Ranking minibinder variants against a bacterial DUF469 protein

A methionine sits on one strand of this target, a bacterial DUF469 domain-containing protein, with a cysteine and an alanine for neighbours. Nearby runs a helix rich in acidic side chains. A 68-residue helical minibinder lies across both surfaces.

Target sequence: MANRSRRLRKKLRVDEFQEMGFDISFNFPVGTAEETIDAVVDAMIDEVIEPRKLAFAGSGHLAWEGMICTQQLGKCSEEDRAAVKAWLEGKGMEAVVVTELFDLWYGEPA

Starting binder: ELLNREQVRELADIVAEEFLKENDVKGMSRREIVEEGFEFFREKYPDVKVSEKYVNFIGFFVFYAARR

Predicted starting complex, target first:
């Protein structure tokens, strides 16, 4: 198979231009104060998301959903999935879900 | 028609750049920056349809851009 040019790979969002991410969901225990919720979300960003050059985007009150991707062009890894899951479980989050990796442009699983 | 996740990411980069040129975020919390970035998007791009799941991506990228 002939090699695609760099311009074509960039246009197609493949190879070094592919971006991969994953979804997460998690619950705070019932009765968790709003200030604690904000502090834990901030801590997740400061302690696992940004150190790994990732980005989290989500919303919630007690029940949170969101997506994780890289801050720059790149692919999330299985190690990223594991680190985020372990962090959330270690903070006492309930019903933690971390999905398989998927292609951010095409929406296909890794 | 709703934008897919990658289209939302591309839009979020544009919104973040525009928002930070017009706004000083010094002293704002994560929640405030995310909310203001989202409101800026709604004002500037009122016809763009994005599901609520992905629209928070726009505000969060404003927040990350502000920290770079």
């Amino acid at each position: 198979m002939a090699n695609r040019s760099r311009r074509l790979r960039k246009k197609l969002r493949v190879d070094e231009f592919q971006e991969m991410g994953f979804d997460i969901s998690f619950n705070f225990p019932v009765g968790t104060a709003e200030e604690t919720i904000d502090a834990v979300v901030d801590a997740m960003i400061d302690e696992v998301i940004e150190p790994r050059k990732l980005a989290f985007a989500g919303s919630g009150h007690l029940a949170w959903e969101g997506m994780i991707c890289t801050q720059q062009l790149g692919k999330c890894s299985e190690e990223d999935r594991a680190a985020v899951k372990a962090w959330l479980e270690g903070k006492g989050m309930e019903a933690v879900v971390v999905t398989e990796l998927f292609d951010l442009w095409y929406g296909e699983p890794a | 028609e709703l934008l897919n996740r990658e289209q939302v990411r591309e839009l979020a980069d544009i919104v973040a750049e525009e928002f930070l040129k017009e706004n000083d975020v010094k002293g704002m919390s994560r929640r405030e920056i995310v909310e203001e970035g989202f409101e800026f998007f709604r004002e500037k791009y009122p016809d763009v349809k994005v599901s609520e799941k992905y629209v928070n991506f726009i505000g969060f990228f404003v927040f990350y851009a502000a920290r770079r």

All structures and outcomes here are computed predictions, with nothing measured at the bench. Each step edits the parent, meaning the best binder so far, and is compared with it.

Q: Step 1 changes R to T at position 67 and R to M at position 68. Binder R67, on helix 3, forms salt bridges with target D46 and E50, while terminal R68 grazes target Q71. Does predicted affinity go up or down?

A: Down, steeply. The variant finds no reliable placement, plausibly because threonine cannot pair with those acids, though either edit could contribute.

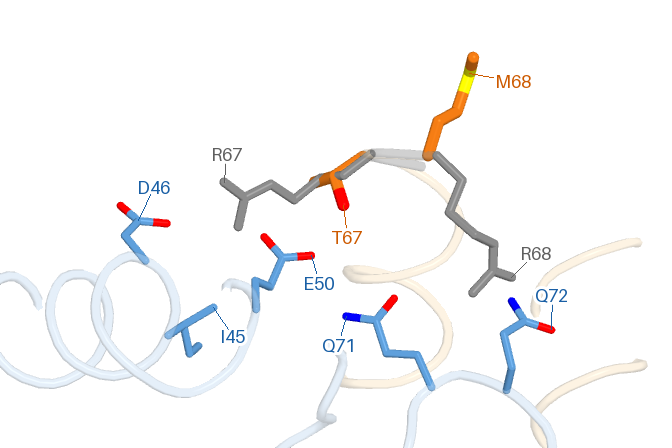
R to T at 67 and R to M at 68 on the parent's pose, with old side chains gray, new ones orange and target residues, including D46, E50 and Q71, blue. The close-ups each come from a single predicted structure, whose polar contacts are dashed; some don't hold up in repeat predictions, and the text doesn't count them.

Q: Step 2 changes F to T at position 60, where the helix 3 ring rests against target F56 and A57. Would predicted binding suffer?

A: Yes, badly, and no convincing complex forms. Small, polar threonine probably cannot cover this nonpolar stretch of strand.

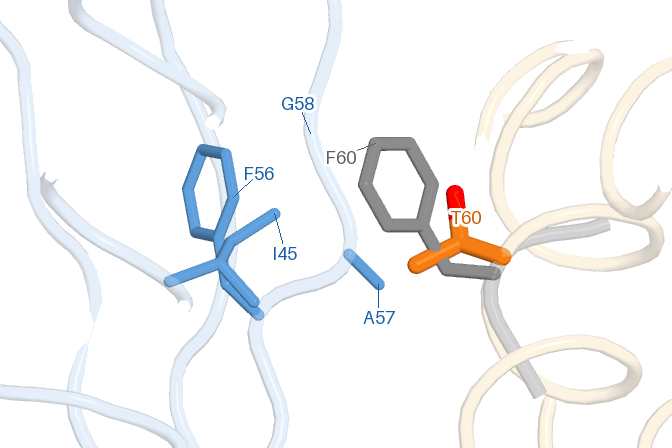
F to T at 60, beside target F56 and A57.

Q: Step 3 combines N to H at position 56 with F to V at position 60. Binder N56, a turn from that ring, touches target G58 and hydrogen-bonds to S59. Is predicted binding worse than the parent's?

A: Yes, far worse, with no dependable pose. Being nonpolar may not suffice at 60, although the histidine clouds that reading.

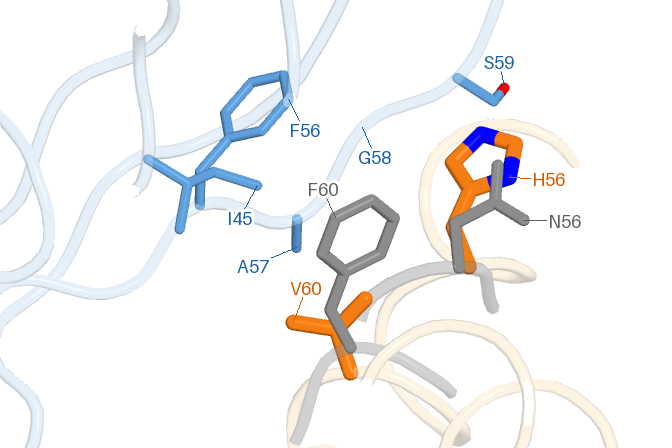
N to H at 56 and F to V at 60, near target F56, G58 and S59.

Q: Step 4 changes N to L at position 4 and Y to V at position 64. Binder loop residue N4 brushes target W105. Y64, on helix 3, contacts target E50, A55 and F56, hydrogen-bonding to the F56 backbone. Could this cost the binder some modelled grip?

A: Yes, the predicted grip loosens greatly and the placement becomes uncertain. Losing tyrosine's ring and hydroxyl is the likelier cause.

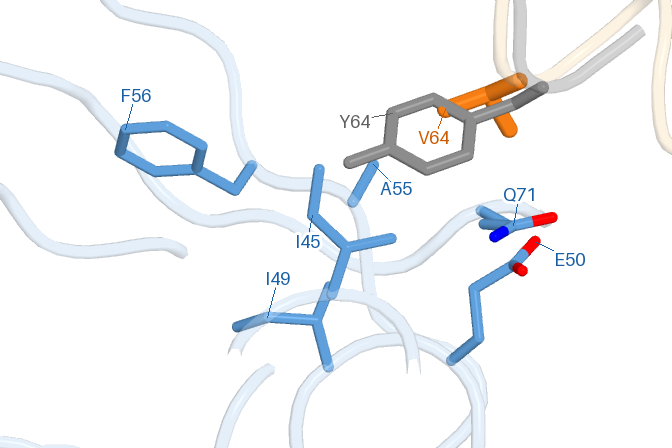
Y to V at 64 on the parent's pose, near target E50, A55 and F56.

Q: Step 5 changes R to F at position 5 and F to M at position 61. Binder R5, on helix 1, pairs with target D23 and touches M67 and F102, while F61, on helix 3, meets target A55. Should I expect binding to stay intact or change?

A: It is predicted to change greatly for the better, making this the parent. F5 lies against target E19, M67, C69 and L104, whereas M61 only skims target A55 and Q71. A ring probably suits the greasy patch around M67 better than a charge, though neither edit is tested alone.

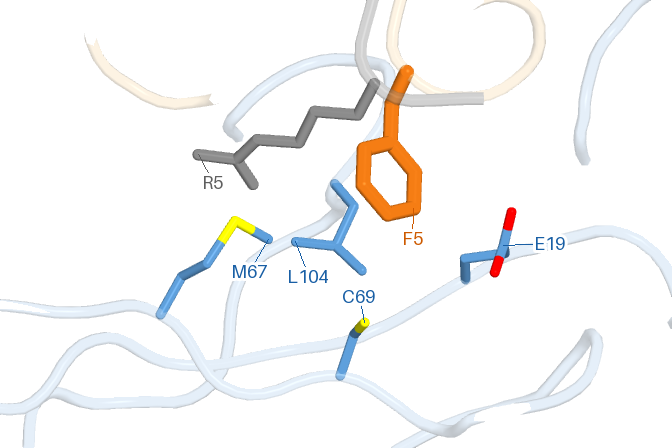
R to F at 5, with the old binder on the new pose, near target M67, C69 and L104.

Q: Step 6 changes R to K at position 9 and R to H at position 67. Binder R9, on helix 1, pairs with target E19 and hydrogen-bonds to the T70 and Q71 backbone. R67 bridges target D46 and E50. Does predicted affinity fall?

A: Yes, it seems to fall sharply, leaving no trustworthy pose. Lysine offers fewer hydrogen bonds than arginine, and histidine is short and mostly neutral, so either could be responsible.

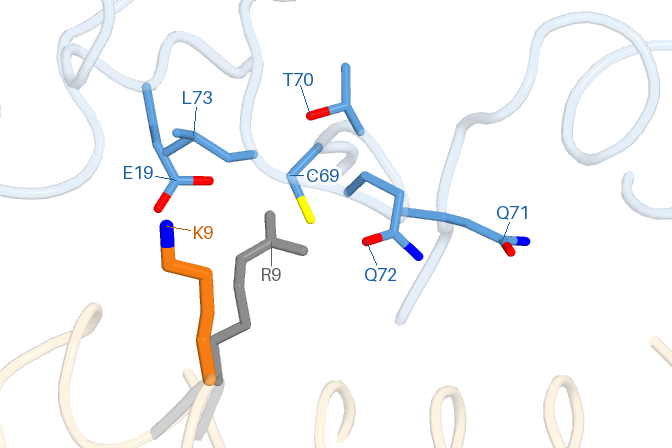
R to K at 9 on the parent's pose, near target E19, T70 and Q71.

Q: Step 7 changes E to S at position 1 and E to W at position 6. Binder E1 has no lasting contact, while E6, on helix 1, pairs with target R13 and touches W105. Which way does predicted affinity move?

A: Up, and both edits carry forward. S1 stays free, and W6 meets target R13, L73 and W105. Its broad ring may more than repay the lost salt bridge.

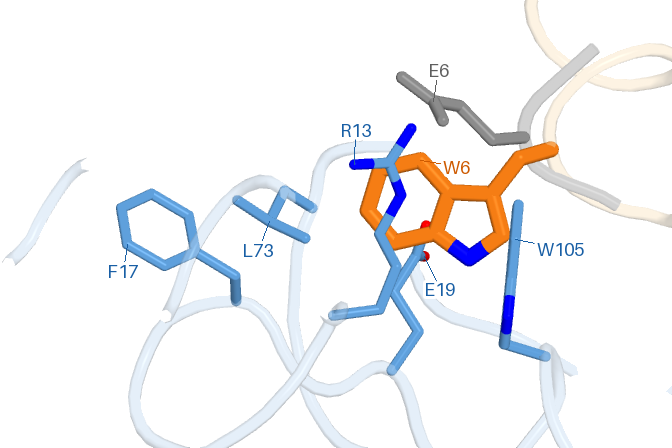
E to W at 6, beside target R13, L73 and W105.

Q: Step 8 changes F to Y at position 5 and R to I at position 31. Binder F5 touches target M67, C69 and L104, and R31, on helix 2, pairs with target D38. Would modelled binding suffer?

A: Yes, heavily. Y5 hydrogen-bonds to target E19 but leaves C69. I31 merely touches target D38, which also loses its bridge to binder R30. The lost charge pairs, the added hydroxyl or both may explain it.

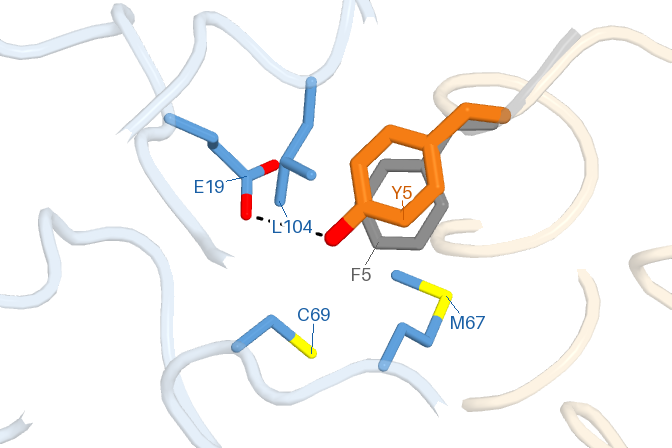
F to Y at 5, among target E19, M67, C69 and L104.

Q: Step 9 changes F to W at position 60, which now covers target F56, A57 and G58. Is this variant predicted to bind worse?

A: No, about equally, so the parent stays. W60 adds target I45 and a hydrogen bond to the G58 backbone, while binder N56 loses its bond to target S59. Gains and losses may cancel.

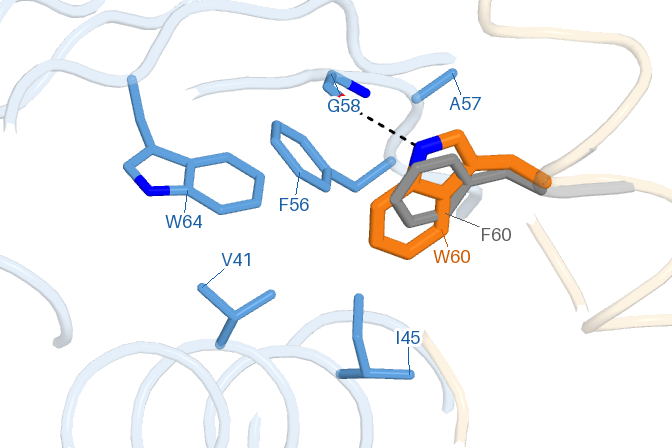
F to W at 60, near target I45, F56, A57 and G58.

Q: Step 10 changes Y to L at position 54 and M to R at position 61, both on helix 3. Binder Y54 leans on target M67, and M61 hardly reaches target A55 and Q71. Could the modelled grip weaken?

A: Yes, it loosens. L54 still touches M67. R61 hydrogen-bonds to the target Q71 backbone, but binder R9 and Y64 lose their Q71 contacts, suggesting that the newcomer displaces useful partners.

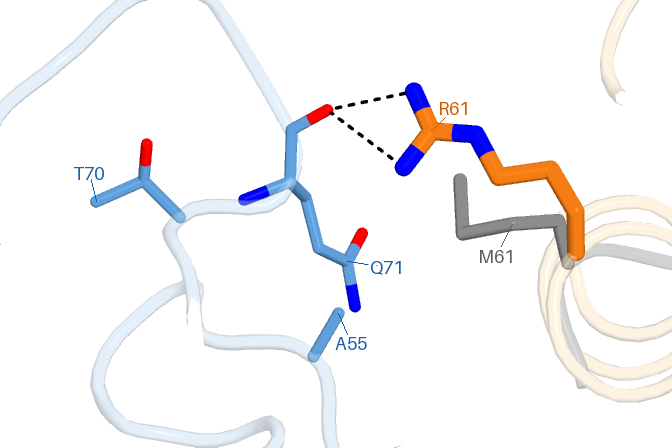
M to R at 61, near target A55, T70 and Q71.

Q: Step 11 changes R to H at position 31 and Y to V at position 64. Binder R31 pairs with target D38, and Y64 contacts target E50, A55, Q71 and the F56 backbone. Should I expect binding to stay intact?

A: No, it is predicted to become far worse. The binder shifts pose, putting V64 on target A57 and H31 faintly against target Q71 and Q72. Removing two anchors probably unseats it.

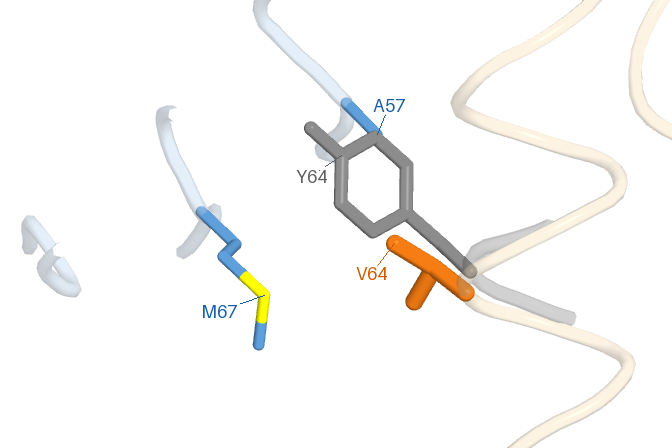
Y to V at 64, with the old binder on the new pose, near target A57 and M67.

Q: Step 12 changes F to W at position 60 and R to K at position 67. The binder's ring covers target F56 through G58, and its arginine bridges target D46 and E50. Does this reduce predicted affinity?

A: No, it seems steady, and the parent stays. W60 again adds target I45 and the G58 backbone bond. K67 pairs with target D46 and still touches E50, so keeping the charge appears sufficient here.

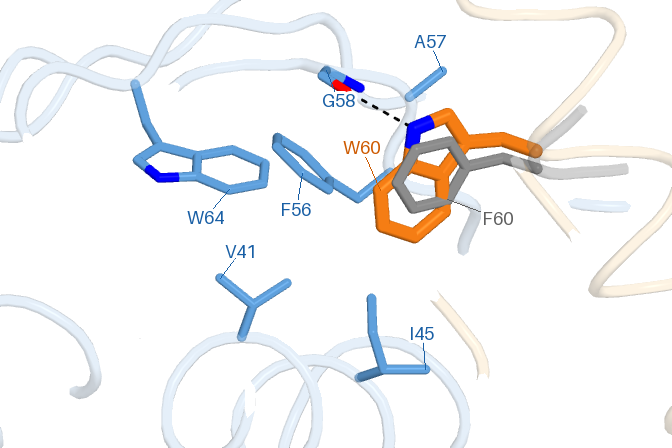
F to W at 60, beside target I45, F56 and G58.

Q: Step 13 changes F to R at position 5 and R to D at position 68. Binder F5 occupies the target's M67 patch, and R68 hydrogen-bonds to target Q71. Does predicted affinity rise or fall?

A: It falls a long way. R5 regains target D23 but loses C69, and D68 holds no stable contact. This fits a preference for phenylalanine at 5, although the new acid may also hurt.

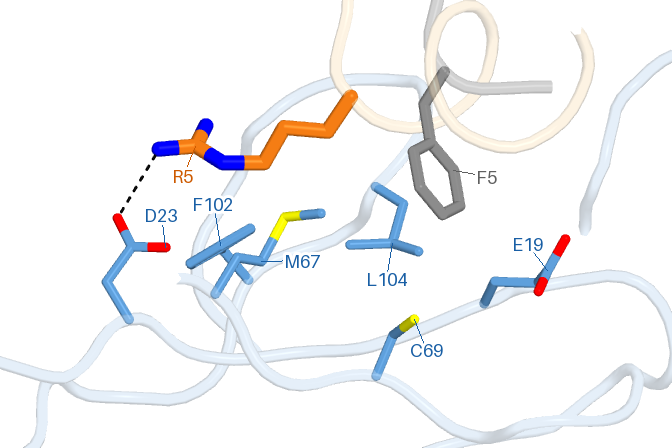
F to R at 5, near target D23, M67, C69 and L104.

Q: Step 14 changes Y to S at position 64, whose ring touches target E50, A55 and Q71 and whose hydroxyl bonds to the F56 backbone. Would computed binding suffer?

A: Yes, severely, and no clear pose emerges. This edit isolates the tyrosine's importance. Serine keeps a hydroxyl but, like valine, presumably lacks the reach and packing surface.

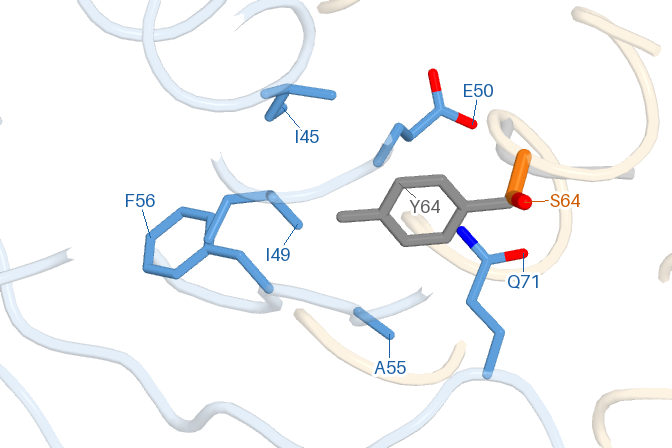
Y to S at 64 on the parent's pose, near target E50, A55 and F56.

Q: Step 15 changes F to I at position 5, on the target's M67 patch, and R to E at position 31, opposite target D38. Is predicted binding worse than the parent's?

A: Yes, much worse. The binder docks differently, with I5 against target D38 and E31 lacking a regular partner. Repulsion from the acidic helix could contribute, as could the missing ring.

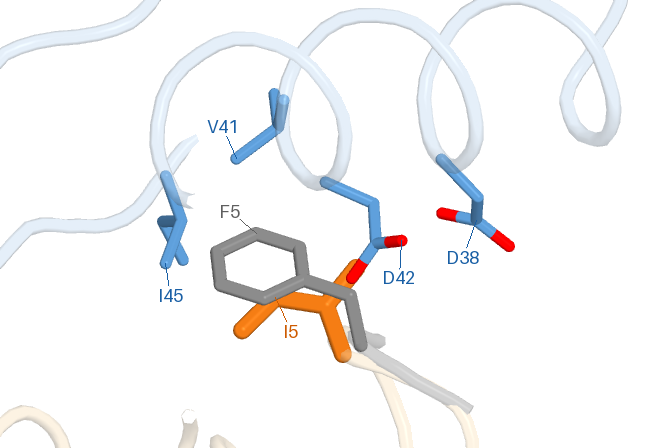
F to I at 5, with the old binder on the new pose, near target D38, V41 and D42.

Q: Step 16 changes R to V at position 30 and M to F at position 61. Binder R30, on helix 2, bridges target D38 and D42 and touches V41, while M61 grazes target A55 and Q71. Could this cost predicted grip?

A: Yes, a great deal, and the placement becomes unreliable. The lost salt bridges are the main suspect, since the starting binder docks with F61.

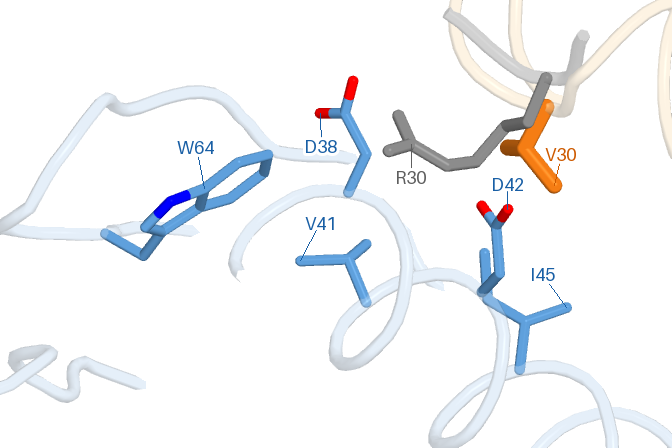
R to V at 30, near target D38, V41 and D42.

Q: Step 17 changes F to I at position 38, a binder helix 2 residue with no persistent target contact. Does predicted affinity decrease?

A: No, it seems to increase, and this becomes the parent. I38 also stays off the target. Binder F60 gains target I45 and binder N56 loses target A57, but these contacts do not clearly explain the result.

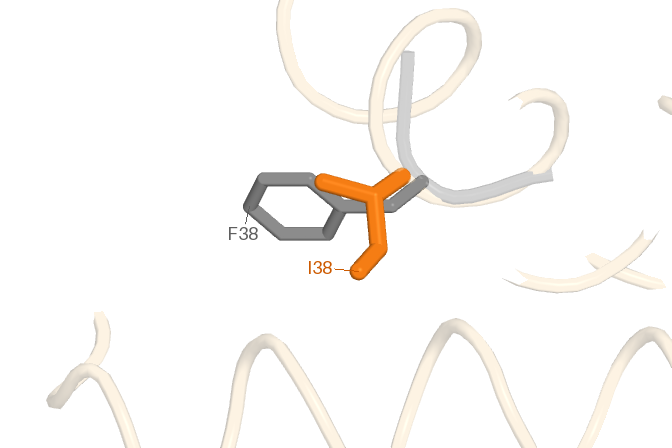
F to I at 38, with no target residue close enough to draw.

The best design overall carries S1, F5, W6, I38 and M61, and is predicted to bind far better than the start.

Final binder: SLLNFWQVRELADIVAEEFLKENDVKGMSRREIVEEGIEFFREKYPDVKVSEKYVNFIGFMVFYAARR

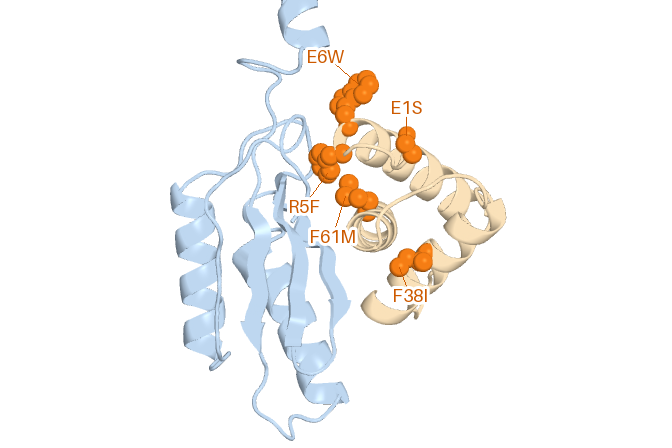
The final complex, with the target pale blue, the binder pale orange and side chains that differ from the start as orange spheres.

The predictions favor aromatic side chains over the target's strands and adjoining loops. Binder position 60 takes phenylalanine or tryptophan, and 64 favors tyrosine, which reaches the target's F56 backbone. Paired edits also point to phenylalanine at 5, against target M67, C69 and L104, and tryptophan at 6, against target R13 and W105. Binder F57 and F63 add packing but go untested.

Around this core, the predictions favor positive charge: arginine at 9 for target E19, arginines at 30 and 31 for target E34, D38 and D42, and arginine or lysine at 67 for target D46. Away from the interface, they prefer isoleucine to phenylalanine at 38. They argue against small residues at 60 or 64 and, less directly, against arginine at 5 or 61 and any loss of positive charge facing the acidic helix.